# Side-chain substitutions in a minibinder against H/ACA ribonucleoprotein complex subunit 2

The target is H/ACA ribonucleoprotein complex subunit 2 from Digenea.

Target sequence: MVAHDDQLDVPGSEGTVYSYEQKVQFACPIAHPMASEKLARRLFKLARKARRCKKADSGIKSIVKAIEKKNASGIVLLAGDISPIDTITHIPIICEEHHVPYCYVASKVDLGASTSSVGPLPATFILRDDEYGDLYDKCYSAVDALPLPI

Starting minibinder: MRRRRGYEGYSPEYYYLWRIRKAIYRLSKEKYGDDVGNSRALEAFHKLISLLFEAVENPSFVEELIEKLREEFGDEAEEAIELVRKLKEVLQ

All structures and binding effects described here are computed predictions, not laboratory measurements.

## 1. Lys22Arg

Lys22Arg, in the binder's first helix, leaves predicted binding about the same. Arg22 rests against target Ile93, but the starting design cannot be placed reliably on the target, so there are no earlier contacts to compare. The starting design remains the running best.

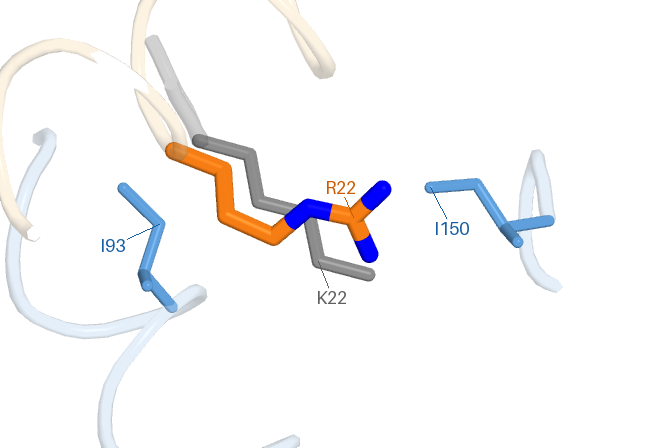
Lys22Arg near target Ile93 and Ile150, with the old side chain gray, the new one orange and target residues blue. Only one of the repeated predictions is pictured each time, with dashes for its possible hydrogen bonds; only those that persist from model to model count as bonds in the text.

## 2. His46Gln

With His46Gln in the second helix, the variant roughly matches the running best in silico. The glutamine only grazes target Asp86 and Thr87 and is not retained.

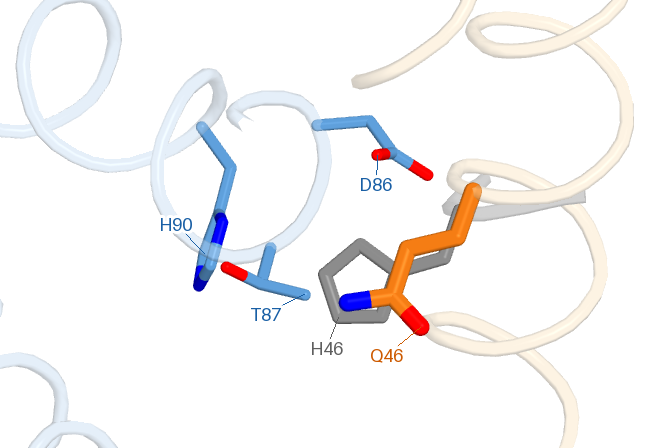
His46Gln beside target Asp86, Thr87 and His90.

## 3. Tyr10Ile

Tyr10Ile, in the loop before the first helix, makes little difference to predicted binding. Isoleucine finds a nonpolar partner in target Pro149, to no evident benefit, and Tyr10 stays.

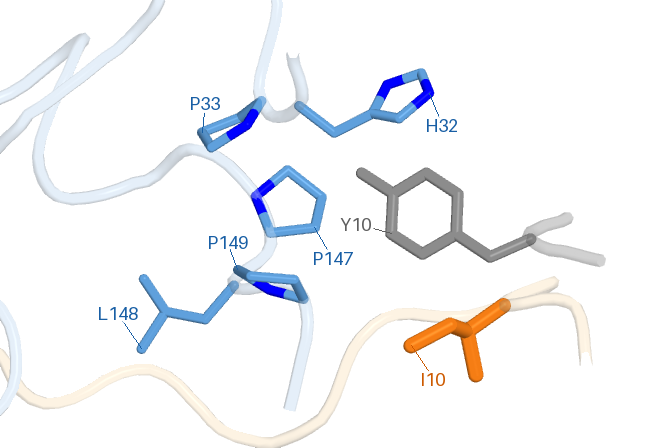
Tyr10Ile with target His32, Pro147, Leu148 and Pro149.

## 4. Arg19Asn

Arg19Asn, in the first helix, is predicted to boost binding greatly. Asn19 has no persistent contact with the target, so direct interactions do not explain the gain. Possibly the long, charged arginine hinders docking of the helix. This variant becomes the running best.

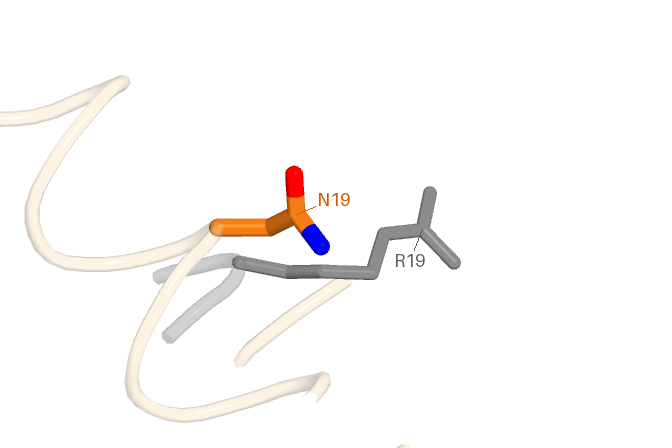
Arg19Asn, with no target residue near enough to be drawn.

## 5. Trp18His

Predicted binding is much weaker with Trp18His in the first helix. Tryptophan lies against target Pro92, Ile93, Glu96 and Ile150, whereas the smaller histidine hydrogen-bonds to Glu96 and touches Pro149.

The binder's loop changes partners too: Tyr10 gains contacts, but Arg5 loses its salt bridge to target Glu96 and Glu8 leaves target Pro147. In this setting, the new interactions apparently cannot replace the broad indole surface and the ion pair. Trp18 stays.

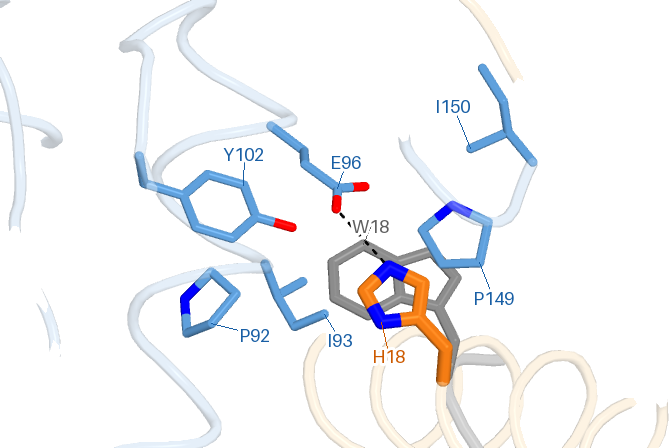
Trp18His among target Pro92, Ile93, Glu96, Pro149 and Ile150.

## 6. Tyr14Val/Lys22Arg/His46Arg/Phe53Leu

Tyr14Val/Lys22Arg/His46Arg/Phe53Leu outperforms the running best in silico and replaces it. In the first helix, Val14 keeps tyrosine's packing against target His32 and Pro149 but gives up Ile30, Ile150 and a hydrogen bond to the His32 backbone. Arg22 only brushes target Ile93, where lysine packs.

In the second helix, Arg46 exchanges histidine's hydrogen bond to the target Asp86 backbone for a salt bridge with its carboxylate, keeping Thr87 and releasing His90. Leu53 meets target Cys28 and Ile30, whereas phenylalanine spans Ile30, Ile85, Asp86 and Thr89.

The binder shifts, with Tyr10 hydrogen-bonding to the target Pro147 backbone as Arg5 and Glu8 lose contacts. The new ion pair plausibly helps, but no substitution can be credited alone.

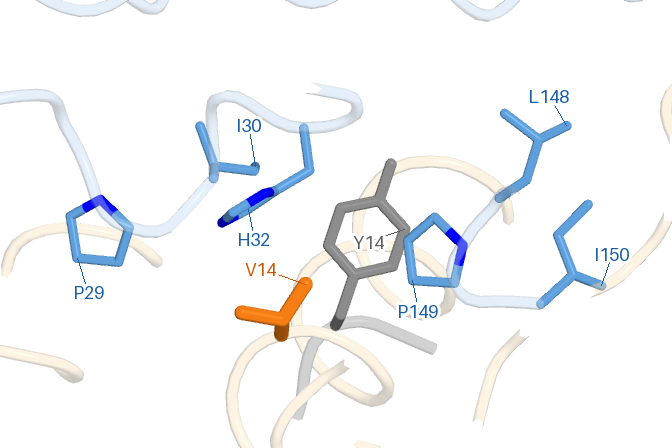
Tyr14Val with target Ile30, His32, Pro149 and Ile150.

## 7. Gly6Glu/Tyr10Leu/Arg22Ile/Val36Arg

Together, Gly6Glu/Tyr10Leu/Arg22Ile/Val36Arg are predicted to diminish binding sharply. Tyr10 packs against target His32, Pro147, Leu148 and Pro149 and hydrogen-bonds to the Pro147 backbone; leucine, lacking both ring and hydroxyl, keeps only Pro149. In the loop between the helices, Arg36 loses valine's contact with target Glu68 and skims Lys69. Positions 6 and 22 touch the target lightly before and after. Losing tyrosine is a likely cause, though not an isolated one, and all four substitutions are dropped.

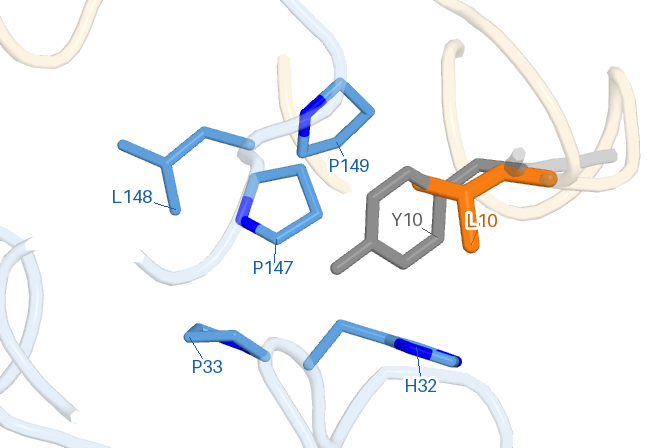
Tyr10Leu beside target His32, Pro147, Leu148 and Pro149.

## 8. Val14Tyr/Arg22Leu/Ile49Ala

The Val14Tyr/Arg22Leu/Ile49Ala variant underperforms by a wide margin in silico. Tyr14 recovers target Ile30 and the His32 backbone hydrogen bond, but Leu22 makes only glancing contacts, and Ala49 in the second helix loses isoleucine's packing against target Asp86.

Although binder Trp18 and Tyr25 gain interactions, Leu17 leaves target Pro29 and Arg21 leaves target Thr89 and Ile93. The first helix may therefore be less well seated despite local gains. The running best is unchanged.

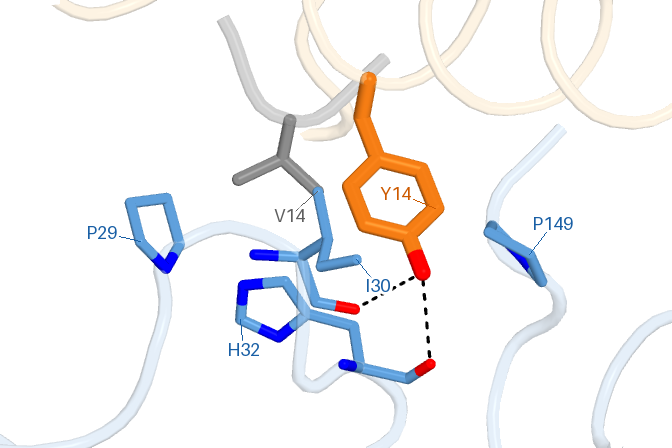
Val14Tyr with target Pro29, Ile30, His32 and Pro149.

## 9. Glu8Asn

With the loop substitution Glu8Asn, predicted binding is stronger. Glutamate has no lasting partner here, whereas asparagine hydrogen-bonds to the backbone of target Leu148. An amide can donate as well as accept hydrogen bonds, which may explain the fit. Salt bridges also appear from binder Arg22 to target Glu96 and from binder Lys29 to target Glu68, so part of the benefit may be indirect. Asn8 joins the running best.

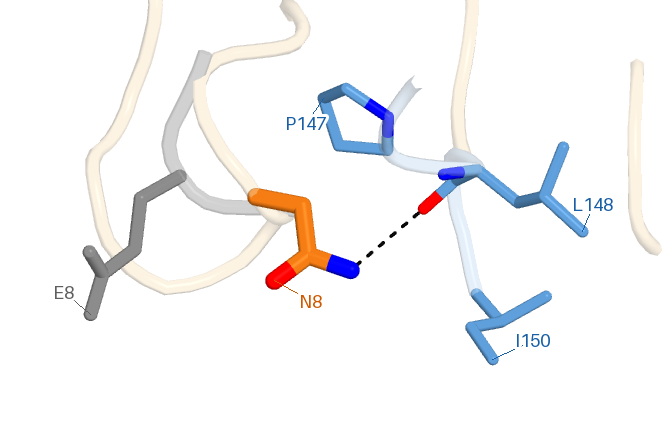
Glu8Asn near target Pro147, Leu148 and Ile150.

## 10. Val14Phe/Arg21Leu/Arg22Lys/Arg46His

Val14Phe/Arg21Leu/Arg22Lys/Arg46His gives far weaker predicted binding. Phe14 adds target Ile30, although binder Leu53 loses it, and Leu21 preserves arginine's contacts with target Ile30, Thr89 and Ile93. Lys22, though still positive, loses the salt bridge to target Glu96, and His46 trades the one to target Asp86 for a backbone hydrogen bond. The lost ion pairs offer a reasonable explanation, without separating the four effects. Nothing is carried forward.

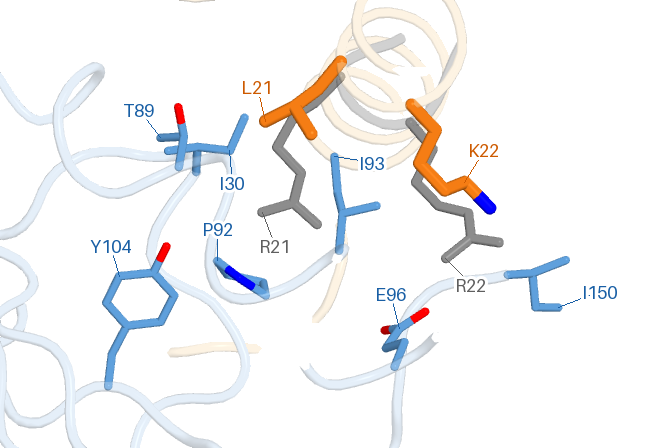
Arg21Leu and Arg22Lys with target Ile30, Thr89, Ile93 and Glu96.

## 11. Arg46Asn

On its own, Arg46Asn is predicted to diminish binding greatly. Arginine lies along target Asp86 and Thr87 and pairs with the aspartate's charge; the short, neutral asparagine scarcely reaches Asp86. Binder Lys29 also loses its bridge to target Glu68. This single substitution suggests that reach and positive charge matter at position 46 in this pose, and Arg46 is kept.

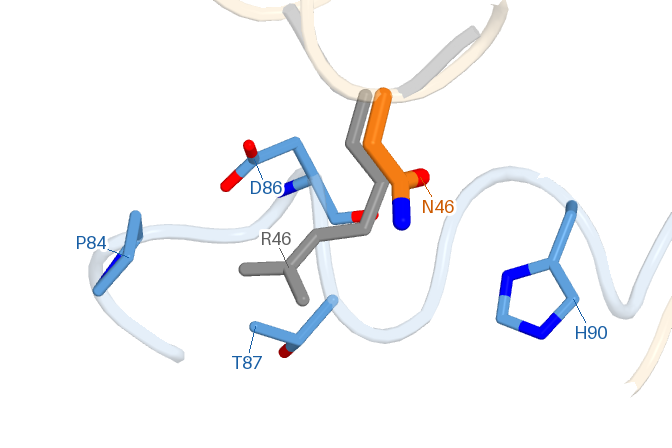
Arg46Asn beside target Asp86, Thr87 and His90.

## 12. Gly6Tyr

Gly6Tyr is essentially neutral for predicted binding. Unlike glycine, Tyr6 hydrogen-bonds to target Ile150, but backbone to backbone, without using its ring. Binder Asp35 also approaches the like-charged target Glu68, perhaps offsetting any gain. The running best keeps Gly6.

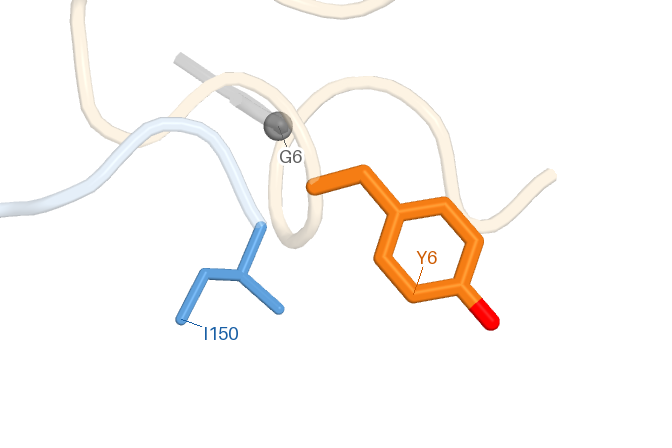
Gly6Tyr near target Ile150, with the old binder laid onto the new pose.

## 13. Asp35Glu

Asp35Glu, between the helices, performs on a par with the running best in silico. Neither acid holds a contact with the target, consistent with a peripheral position. Binder Val36 gains packing against target Glu68 while binder Lys29 loses its salt bridge there. The substitution is not adopted.

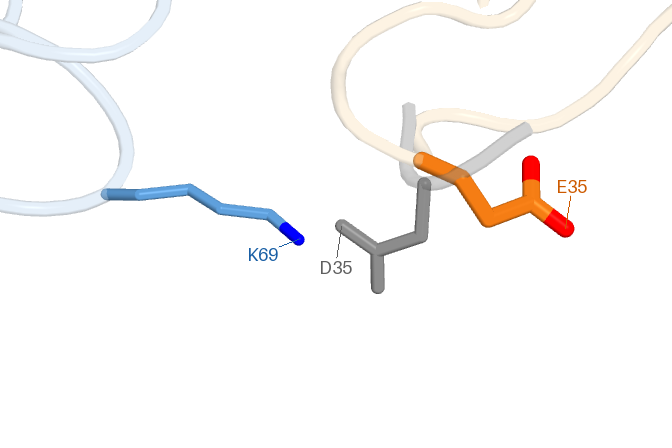
Asp35Glu with target Lys69.

## 14. Trp18His/Arg21Met/Ile49Val

Trp18His/Arg21Met/Ile49Val is predicted to boost binding and becomes the running best. His18 retains tryptophan's contacts with target His32 and Pro149, releases Pro33, Tyr102 and Leu148, and adds packing and a backbone hydrogen bond at Ile30. Met21 covers target Ile30, Thr89 and Ile93 as arginine does, without bringing a charge to this largely nonpolar patch. Val49 touches target Asp86 more lightly than isoleucine.

Binder Asn19 and Arg22 now pack against target Ile150, Lys29 switches from target Glu68 to Glu97, and Tyr25 leaves target His90. Trp18His alone underperforms in variant 5, where histidine bonds to target Glu96 instead. Its value may depend on the pose, or the accompanying substitutions may supply the gain.

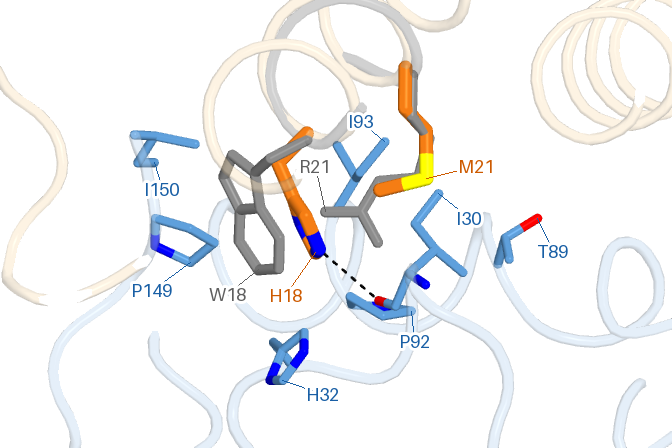
Trp18His and Arg21Met among target Ile30, His32, Thr89, Ile93 and Pro149.

## 15. Glu13Arg/Asn19His/Lys29Arg/Arg46Met

In silico, Glu13Arg/Asn19His/Lys29Arg/Arg46Met underperforms severely. The pose shifts, and neither Arg29 nor Met46 maintains a contact, removing the salt bridges to target Glu97 and Asp86. His19 meets target Ile93 instead of Ile150, and Arg13 loses glutamate's faint contact with target Pro29. The result fits a role for Arg46, although any of the four substitutions may contribute. None is retained.

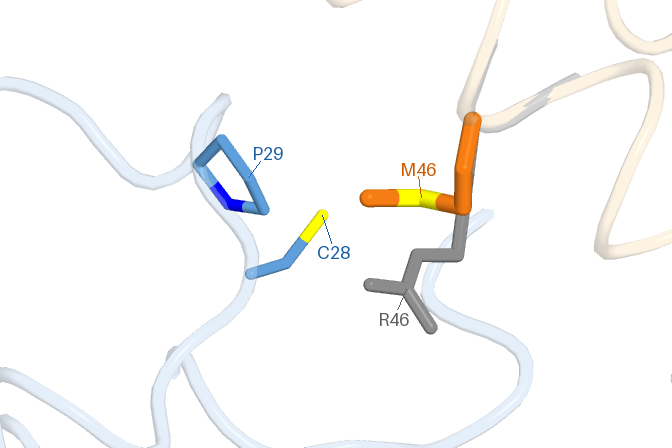
Arg46Met with target Cys28 and Pro29, the old binder laid onto the new pose.

## What the target asks of a binder

The best design overall is variant 14, which has a confidently modelled interface and far stronger predicted binding than the start. It carries Glu8Asn/Tyr14Val/Trp18His/Arg19Asn/Arg21Met/Lys22Arg/His46Arg/Ile49Val/Phe53Leu.

Its sequence: MRRRRGYNGYSPEVYYLHNIMRAIYRLSKEKYGDDVGNSRALEAFRKLVSLLLEAVENPSFVEELIEKLREEFGDEAEEAIELVRKLKEVLQ

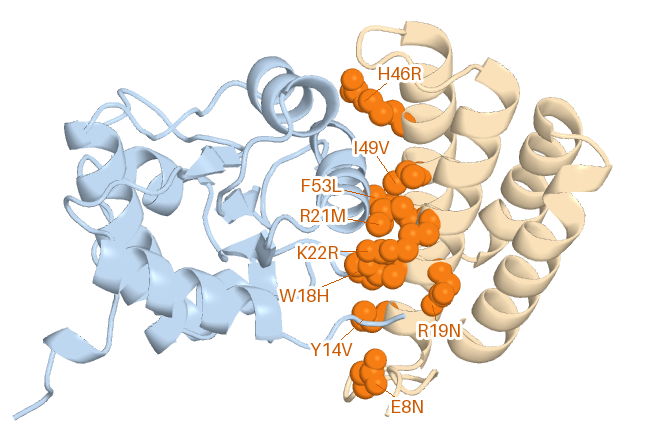
The final complex, with the target pale blue, the binder pale orange and side chains that differ from the start as orange spheres.

The predictions favor side chains that hydrogen-bond to exposed target backbone: binder Asn8 to Leu148, Tyr10 to Pro147 and, in this pose, His18 to Ile30. They also favor nonpolar cover. Binder Val14 meets target His32 and Pro149; binder Leu17, Met21 and Leu53 surround target Ile30; and binder Tyr25, Leu42 and Phe45 line the target helix bearing Thr89, His90 and Ile93. Several of these positions are never varied and are supported only by their modelled contacts.

Long, positive side chains suit the target's acids, with binder Arg46 at Asp86, Arg22 at Glu96 and Lys29 at Glu97. Of these, Arg46 has the clearest support. The predictions argue against a short, neutral residue there, against arginine in place of asparagine at position 19 and, less certainly, against losing Tyr10 or enlarging Val14.